# Side-chain replacements in a nanobody against a DUF551 domain-containing protein

The target, a DUF551 domain-containing protein (possibly a single domain of it): MSKKLDVDDLINWLNQSEDEAKTTVAESGVTSDPFYDGVLSAIFQIREYIKKMRKIDDAEGKGEKEWISVDERFPEDIDRRYFMCLVENHLEDPPMFCQYEEGYGFGFWKDIYDPVTLGFVDSEFETMEDLKYEKVLYWMPMIEPPKEAMQDD

The starting nanobody, numbered sequentially along the chain: QVQLVESGGGLVQPGGSLRLSCAASGFTLSNYVMGWFRQDPGKEREFVAALKLIEDKAAYADSVKGRFTISRDNAKNTLYLQMNNPKPEDTAVYYCARGPLGGRVSSADYYDYWGQGTQVTVSS

Structure prediction before any mutation:
Amino acid sequence: MSKKLDVDDLINWLNQSEDEAKTTVAESGVTSDPFYDGVLSAIFQIREYIKKMRKIDDAEGKGEKEWISVDERFPEDIDRRYFMCLVENHLEDPPMFCQYEEGYGFGFWKDIYDPVTLGFVDSEFETMEDLKYEKVLYWMPMIEPPKEAMQDD
Amino acid sequence: QVQLVESGGGLVQPGGSLRLSCAASGFTLSNYVMGWFRQDPGKEREFVAALKLIEDKAAYADSVKGRFTISRDNAKNTLYLQMNNPKPEDTAVYYCARGPLGGRVSSADYYDYWGQGTQVTVSS
């Protein structure tokens, strides 16, 4: 069985390397060191690349075909798209299709109307907790349309 | 590429009327939320009106409700803001903006493309 690179393990290793570099500079008594500044810049660039690739994968549904635990990571906040979600105590049920908003969690955008005039006023995000639903434990990106249906020749 | 171009701004007398246009290119209006915002120098952009195009739902800031009307012409891919009975307080640069479906229509943070703006001055 071949070993797969776990991006979360790589991220943890990068965080550890950053902390070690900063500690080494701090213990040496200088305010900066050209070698460790280079190390920190490289770590920053690698992190930004990983964020970019995950954002693309989440948007296009190209990630691994397995459920992602909310304990591992949350979706990137992109274009208010839907995700397939497995809900606590309902893991055997069909998935719910929920949206995600950073700072709020999983839930849905709801249109708000004036109670007298019935006119549209605005939209608000309702979390799973606001709706009295069980919490989301796992999620996956939605399946995307075939790439050949998209324009990019 | 996505572009939004506002036009129709200018000087208007109180109690008159003015119609702003926002010509969209690079996308079809009907799949989005479109909004009008305005800004005084040195201040944040203020919500004026938004239209969820597929659903034909319009929302307005309280300060313009009953005076301004947001509308569109799908054939011209153009959004409008009809400004009736303008007041000096309506003087500002007006911006057209596009946002995805979902999100708080009254918050500028939920819009991803912006026009360059058109000045409206209501004489005192």
């Amino acid at each position: 069985m071949s070993k797969k690179l776990d991006v979360d393990d790589l991220i943890n290793w990068l965080n550890q390397s950053e902390d070690e570099a900063k500690t080494t500079v701090a213990e040496s008594g200088v305010t900066s060191d050209p070698f460790y500044d280079g190390v920190l810049s490289a770590i920053f660039q690698i992190r930004e690349y990983i964020k970019k690739m995950r954002k693309i994968d989440d948007a296009e549904g190209k990630g691994e075909k397995e459920w992602i635990s909310v304990d591992e990571r949350f979706p990137e906040d992109i274009d208010r798209r839907y995700f397939m979600c497995l809900v606590e105590n309902h893991l055997e049920d069909p998935p719910m299709f929920c949206q995600y908003e950073e700072g709020y969690g999983f839930g849905f955008w709801k249109d708000i109307y004036d109670p007298v005039t019935l006119g549209f006023v605005d939209s608000e995000f309702e979390t799973m907790e606001d709706l009295k639903y069980e919490k989301v434990l796992y999620w996956m990106p939605m399946i995307e349309p075939p790439k050949e249906a998209m324009q990019d020749d | 590429q996505v572009q939004l171009v506002e036009s129709g701004g200018g000087l208007v007398q109180p109690g008159g009327s003015l119609r702003l246009s926002c010509a969209a290119s690079g996308f079809t209006l009907s799949n989005y939320v479109m909004g009008w915002f305005r800004q005084d120098p040195g201040k944040e952009r203020e919500f004026v009106a938004a239209l969820k195009l597929i659903e034909d739902k319009a929302a307005y800031a309280d300060s313009v409700k009953g005076r301004f009307t947001i509308s569109r012409d799908n054939a011209k891919n153009t959004l409008y803001l009809q400004m009736n009975n303008p007041k000096p307080e309506d003087t500002a640069v007006y911006y057209c903006a596009r946002g995805p479906l979902g999100g708080r229509v009254s918050s500028a943070d939920y819009y991803d493309y912006w026009g360059q703006g058109t000045q409206v001055t209501v004489s005192s």

Every structure and outcome here is a computed view of the interface, not a laboratory measurement.

## Round 1: Pro100Gly and Tyr110Ala

The Pro100Gly and Tyr110Ala changes are predicted to hurt binding. In the starting binder's CDR3, both residues rest against the target's Arg80, and Tyr110 also meets target Trp109. The variant cannot be placed reliably, but removing both rings plausibly costs contact surface and loop rigidity. The starting design remains the current lead.

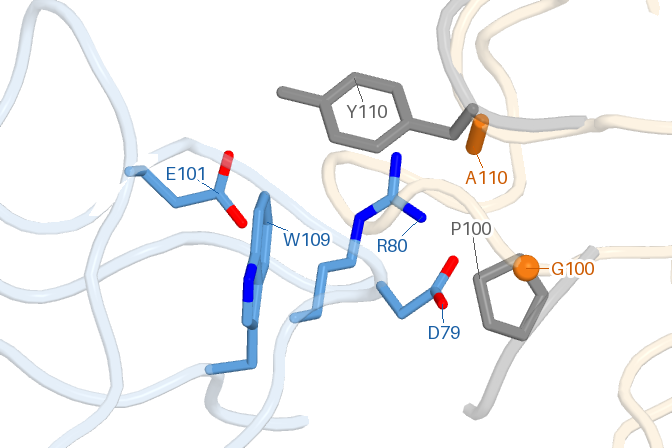
Pro100Gly and Tyr110Ala are overlaid on the earlier pose near target Arg80 and Trp109, with old side chains gray, new ones orange and target residues blue. The close-ups each come from a single predicted structure, whose polar contacts are dashed; some don't hold up in repeat predictions, and the text doesn't count them.

## Round 2: Ala58Asp, Gly102Trp and Tyr110Trp

With Ala58Asp, Gly102Trp and Tyr110Trp, the model points to a large loss in affinity. Ala58 in CDR2 grazes the target's Phe120, while Gly102 and Tyr110 face its Arg80 and Trp109. A charge and two bulky rings arrive together, and without a dependable pose none can be singled out.

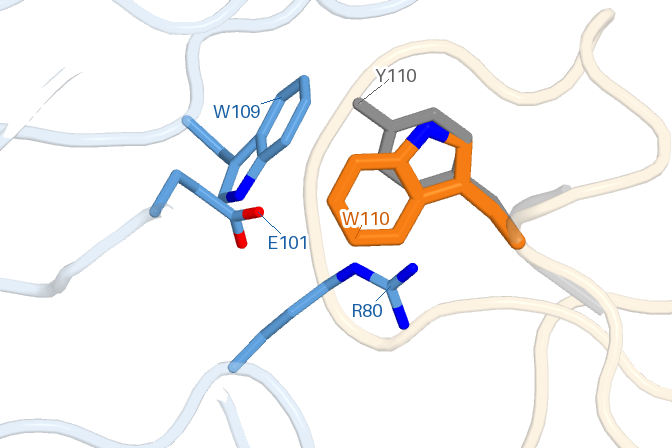
Tyr110Trp is overlaid on the earlier pose beside target Arg80, Glu101 and Trp109.

## Round 3: Glu55Asn and Tyr110Trp

In the Glu55Asn and Tyr110Trp variant, predicted recognition of the target is poorer. Asparagine removes a negative CDR2 charge near the target's Asp111, and tryptophan enlarges the ring facing its Trp109. Both seem chemically reasonable, and the uncertain pose leaves the loss unexplained.

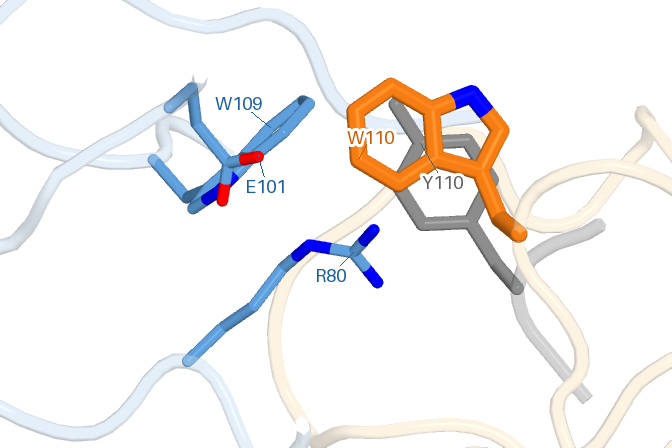
Tyr110Trp is shown with target Arg80, Glu101 and Trp109.

## Round 4: Leu101Val, Arg104Met and Ser106Ala

After Leu101Val, Arg104Met and Ser106Ala, computed binding deteriorates sharply. In the current lead's CDR3, Leu101 brushes target Arg80, Arg104 lies loosely by target Asp122 and its neighbours, and Ser106 hydrogen-bonds to that aspartate. No trustworthy pose emerges, but losing a positive charge and a hydroxyl beside a carboxylate may be costly.

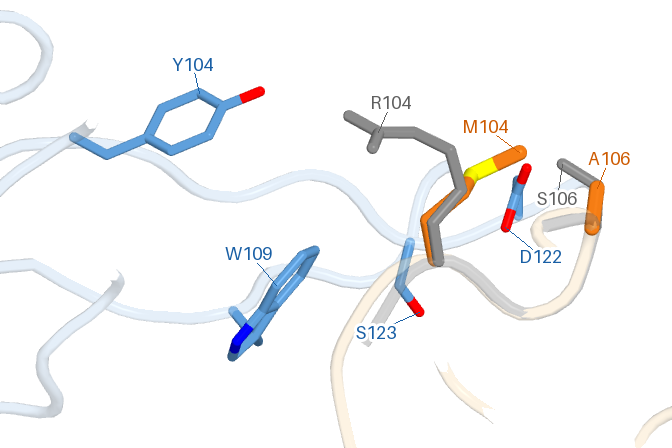
Arg104Met and Ser106Ala are overlaid on the earlier pose near target Tyr104, Trp109, Asp122 and Ser123.

## Round 5: Gly102Trp, Ser106Arg and Tyr110Trp

Together, Gly102Trp, Ser106Arg and Tyr110Trp push predicted binding upward. Trp102 packs against the target's Arg80 and Trp109, which glycine only skimmed. Trp110 keeps its contact with Trp109 and exchanges Arg80 for target Glu101, and the binder's Arg104 also settles onto Trp109. Arg106 gives up serine's hydrogen bond to target Asp122 for one to the backbone of target Val121, and lies along both residues.

Both tryptophans also appear in round 2, so their value seems to depend on the accompanying replacements. All three are carried forward in the new lead.

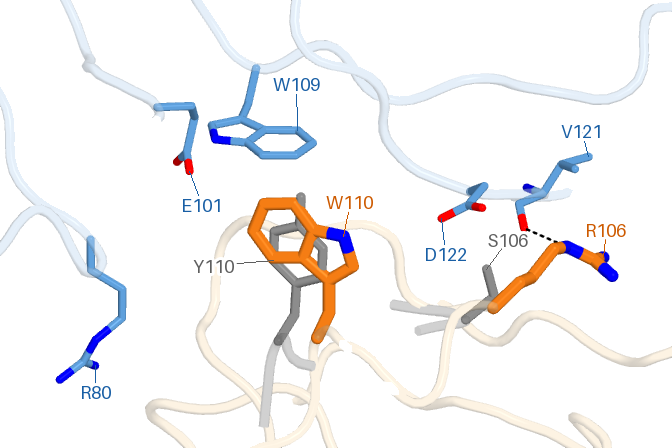
Tyr110Trp and Ser106Arg are shown with target Glu101, Trp109, Val121 and Asp122.

## Round 6: Arg104Gln and Arg106Lys

The Arg104Gln and Arg106Lys changes are expected to hurt binding badly. Glutamine removes the charge beside the target's Trp109. Lysine keeps the charge at binder position 106 but lacks the broad guanidinium group of the arginine that bonds to target Val121's backbone. Either could matter, as the variant has no settled pose.

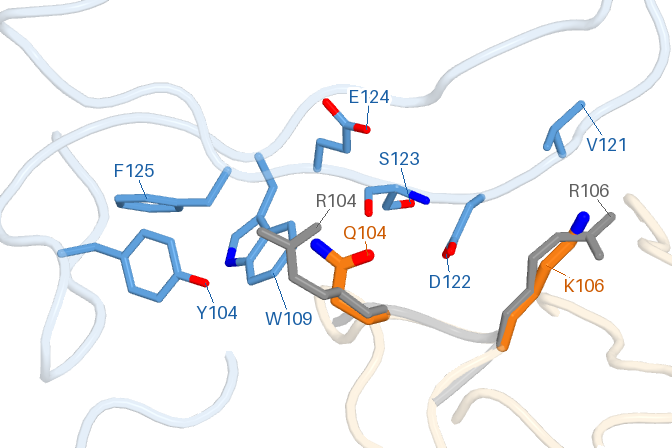
Arg104Gln and Arg106Lys are overlaid on the earlier pose near target Trp109, Val121 and Asp122.

## Round 7: Trp102Gly and Val105Ile

For Trp102Gly and Val105Ile, the prediction is a loss in affinity. Glycine forms a backbone hydrogen bond to the target's Arg80 but surrenders the ring's packing on Arg80 and Trp109. Ile105 reproduces valine's contacts with target Phe120 and Asp122. The missing ring is the more visible explanation, although isoleucine may contribute.

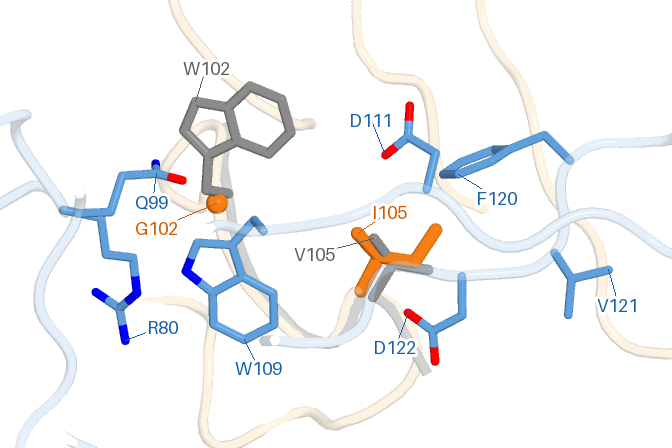
Val105Ile and Trp102Gly are shown with target Arg80, Trp109, Phe120 and Asp122.

## Round 8: Lys52Met and Glu55Tyr

With Lys52Met and Glu55Tyr in CDR2, modelled recognition is much poorer. Lys52 forms a salt bridge with the target's Asp111 and leans on its Phe120. Methionine could imitate the packing but not the ion pair, a likely cost even with Glu55's repulsion gone. The new pose is too uncertain to confirm this.

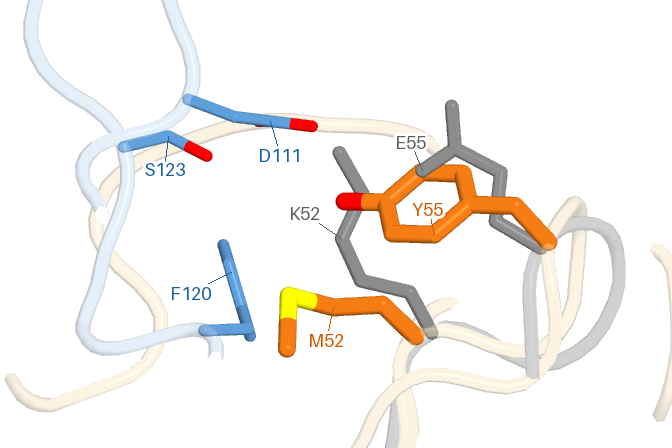
Glu55Tyr and Lys52Met are overlaid on the earlier pose near target Asp111, Phe120 and Ser123.

## Round 9: Asn31Phe and Glu55His

Under Asn31Phe and Glu55His, predicted binding holds steady. Position 31 in CDR1 makes no lasting contact with either side chain. His55 removes the like charge near target Asp111 without finding a partner, and binder Trp102 adds contacts with target Lys110, Asp111 and Ser123. The repulsion appears to be a minor burden, and neither replacement is kept.

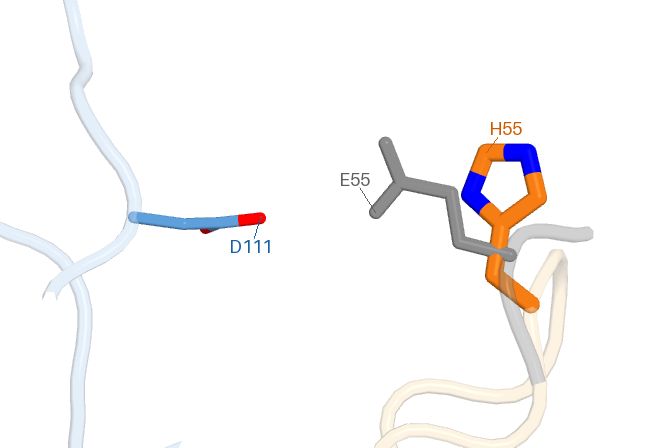
Glu55His is shown with target Asp111.

## Round 10: Glu55Gln and Ala59Asp

Glu55Gln and Ala59Asp drive computed binding far downward. Ala59 in CDR2 sits against the target's Phe120 and Val121, a nonpolar patch where a carboxylate would lose water without gaining a partner. Since position 55 tolerates losing its charge in round 9, Asp59 is the likelier cause, though no reliable pose shows it.

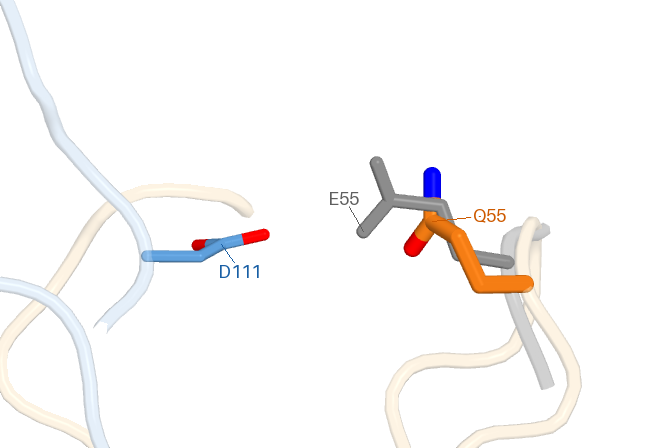
Glu55Gln is overlaid on the earlier pose beside target Asp111.

## Round 11: Leu53Gly and Arg104Lys

The Leu53Gly and Arg104Lys changes are predicted to help binding. Lys104 retains arginine's packing on the target's Trp109 and adds a hydrogen bond to the target's Tyr104. Position 53 has no steady contact before or after, but glycine may let CDR2 adjust: binder Lys52 gains a hydrogen bond to target Ser123, and Glu55 no longer sits close to target Asp111. Binder Trp102 also reaches target Lys110 and Asp111. Both replacements enter the current lead and share the credit.

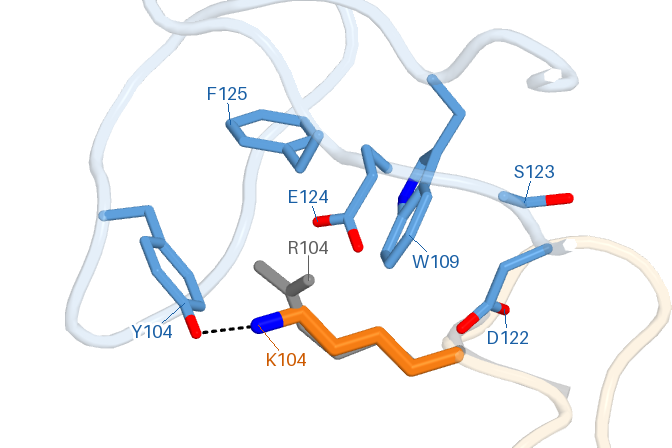
Arg104Lys is shown with target Tyr104, Trp109 and Glu124.

## Round 12: Lys104Tyr and Arg106Ile

The forecast for Lys104Tyr and Arg106Ile is a steep fall in affinity. The original residues hydrogen-bond to the target's Tyr104 and Val121 backbone, respectively. The variant's placement is unresolved, but it strips two positive charges from a loop facing acidic residues, and isoleucine's side chain cannot donate a hydrogen bond.

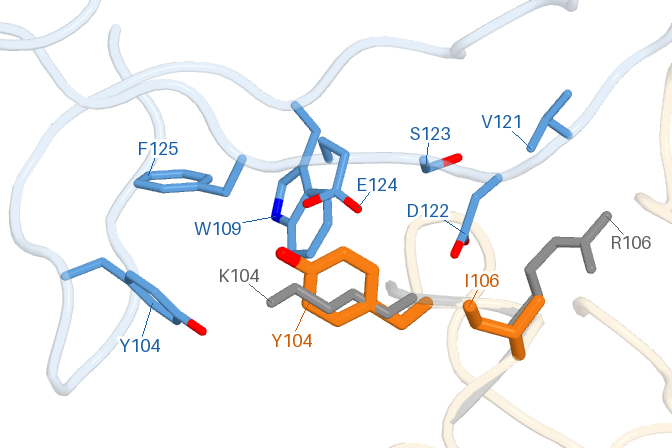
Lys104Tyr and Arg106Ile are overlaid on the earlier pose near target Tyr104, Trp109, Val121 and Asp122.

## Round 13: Gly103Tyr and Val105Ile

In the Gly103Tyr and Val105Ile variant, predicted recognition is far weaker. Binder Gly103 lies lightly against target Trp109, Asp122 and Ser123, while Val105 packs on target Phe120 and Asp122. A rigid ring or the extra carbon of isoleucine might disturb this stretch of CDR3, but there is no credible pose to decide between them.

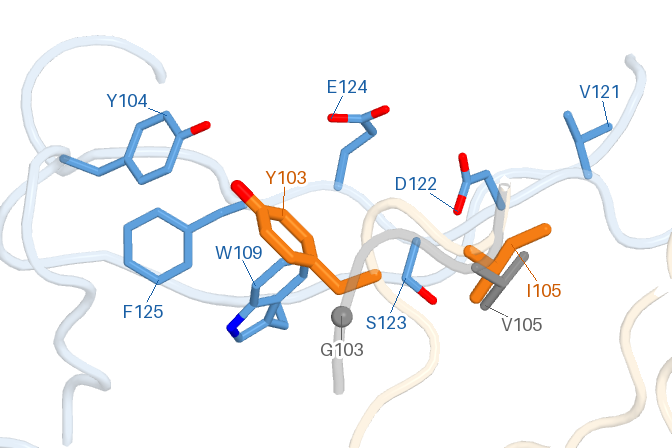
Gly103Tyr and Val105Ile are overlaid on the earlier pose near target Trp109, Val121, Asp122 and Ser123.

## Round 14: Ala59Lys and Val105Leu

With Ala59Lys and Val105Leu, modelled binding deteriorates greatly. Both binder positions press on the target's Phe120, and both grow. Although the variant cannot be positioned with confidence, the result fits round 10 in suggesting that position 59 suits a small, uncharged residue. Leucine's different branching may also fit less well than valine's.

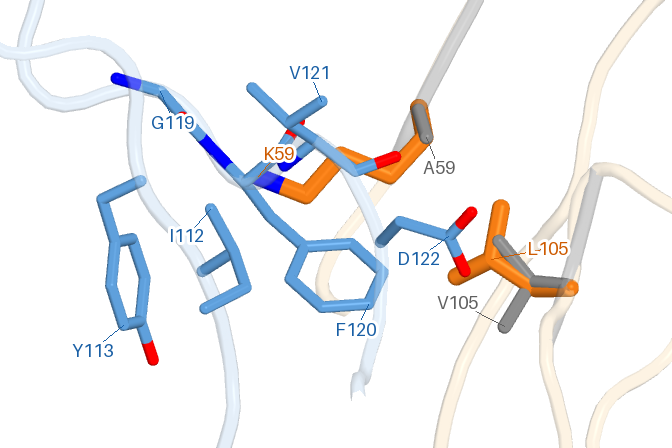
Ala59Lys and Val105Leu are overlaid on the earlier pose near target Phe120, Val121 and Asp122.

## Round 15: Ala58Val and Gly103Ile

Ala58Val and Gly103Ile leave predicted binding about where it was. Val58, like alanine, only grazes target Phe120. Ile103 makes glancing contacts around target Trp109 and Arg80, and binder Trp102 gains a backbone hydrogen bond to Arg80. Position 103 evidently has room for a side chain, but hydrophobic bulk seems to add little. The current lead is unchanged.

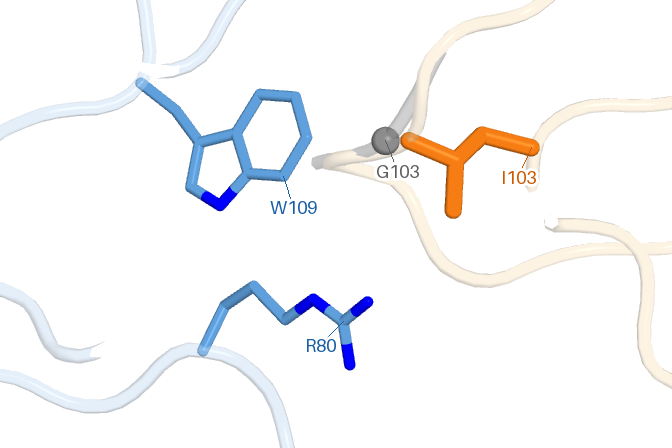
Gly103Ile is shown with target Arg80 and Trp109.

## Round 16: Ala58Asp and Gly103Arg

The Ala58Asp and Gly103Arg changes are expected to help binding. Where glycine hardly engaged, Arg103 lies against the target's Trp109, forms a salt bridge with its Glu101 and hydrogen-bonds to the backbone of its Ile78. Arginine's reach and charge plausibly supply what tyrosine and isoleucine could not. Asp58 remains at the fringe of target Phe120, so the contacts favor Arg103 as the cause without isolating it.

Elsewhere, binder Trp102 shifts from target Lys110 and Asp111 to Asp79 and Arg81, Tyr32 hydrogen-bonds to target Asp153, and Ala59 loses touch with target Val121. Both replacements join the current lead.

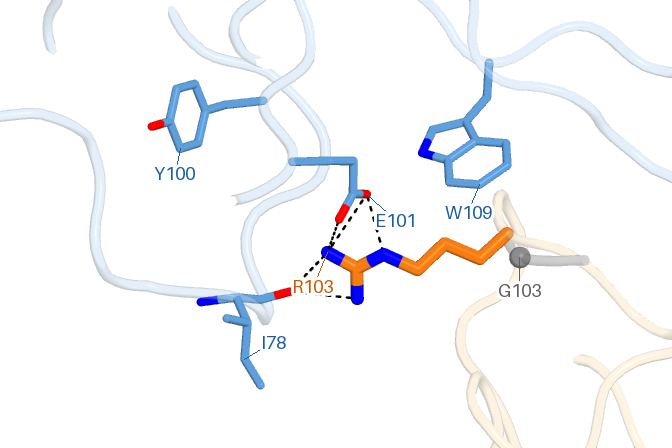
Gly103Arg is shown with target Ile78, Glu101 and Trp109.

## Round 17: Gly26Gln, Thr28Leu and Lys52Tyr

Gly26Gln, Thr28Leu and Lys52Tyr bring a large predicted loss in affinity. The two CDR1 positions only skim the target's acidic tail around Asp153, whereas Lys52 pairs with its Asp111 and contacts its Phe120 and Ser123. The variant's pose is uncertain, but as in round 8, the missing salt bridge is the natural suspect.

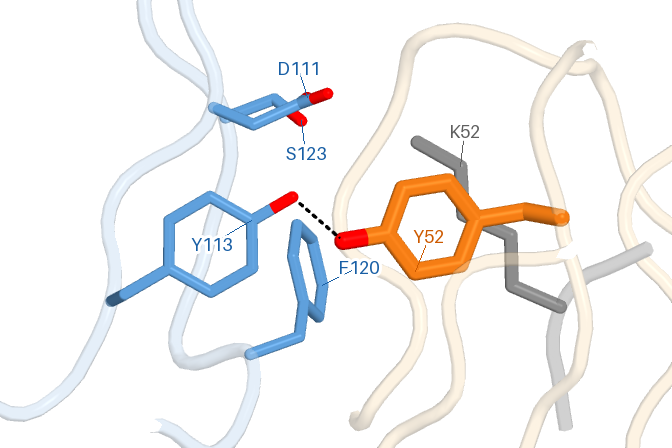
Lys52Tyr is shown with target Asp111, Tyr113, Phe120 and Ser123.

## Round 18: Phe27Gly, Arg103Lys and Val105Ile

In the Phe27Gly, Arg103Lys and Val105Ile variant, computed recognition is much poorer. Gly27 loses phenylalanine's contact with target Asp153 and may loosen CDR1. Lys103 keeps the salt bridge to target Glu101 and the packing on Trp109, but not the hydrogen bond to Ile78. Ile105 again matches valine's contacts. Binder Trp102 moves from target Asp79 and Arg81 toward Asp111, and Trp110 leaves target Glu101. The loss cannot be assigned to one replacement.

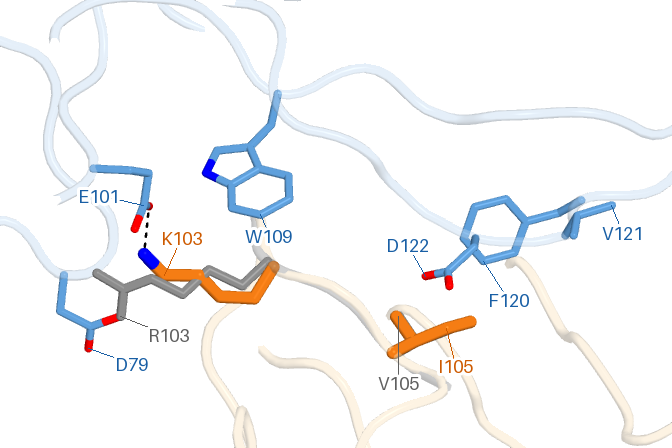
Arg103Lys and Val105Ile are shown near target Glu101, Trp109, Phe120 and Asp122, with the old binder overlaid on the new pose.

## The resulting design

The best design overall comes from round 16 and carries Leu53Gly, Ala58Asp, Gly102Trp, Gly103Arg, Arg104Lys, Ser106Arg and Tyr110Trp. It is predicted to bind far better than the starting nanobody, with moderate confidence in the modelled interface.

Its sequence: QVQLVESGGGLVQPGGSLRLSCAASGFTLSNYVMGWFRQDPGKEREFVAALKGIEDKDAYADSVKGRFTISRDNAKNTLYLQMNNPKPEDTAVYYCARGPLWRKVRSADWYDYWGQGTQVTVSS

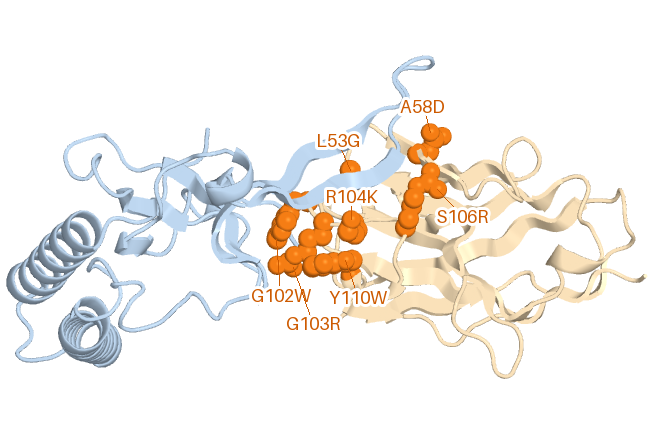
The whole final complex has the target in pale blue, the binder in pale orange and the side chains that differ from the start as orange spheres.

## What this target wants from a binder

The predictions favor a CDR3 that surrounds the target's Trp109 with large rings and long, positively charged side chains. Tryptophans at binder positions 102 and 110 supply the rings. Arg103 pairs with target Glu101, Lys104 pairs with target Glu124 in the final model, and Arg106 lies along target Asp122. Both arginines also bond to the target's backbone.

At the neighbouring patch, the models favor lysines at binder positions 52 and 57, both paired with target Asp111, and compact nonpolar residues, Ala59 and Val105, against target Phe120. Phe27 and Tyr32 add contacts with target Asp153. Lys57 and Tyr32 are never varied, so their roles rest on the structures alone.

The predictions disfavor removing the charge at binder position 52 or 104, charging position 59, enlarging Val105, or exchanging the arginines at 103 and 106 for lysine. Each of these is tested only alongside other replacements, so they are best read as cautions about combinations.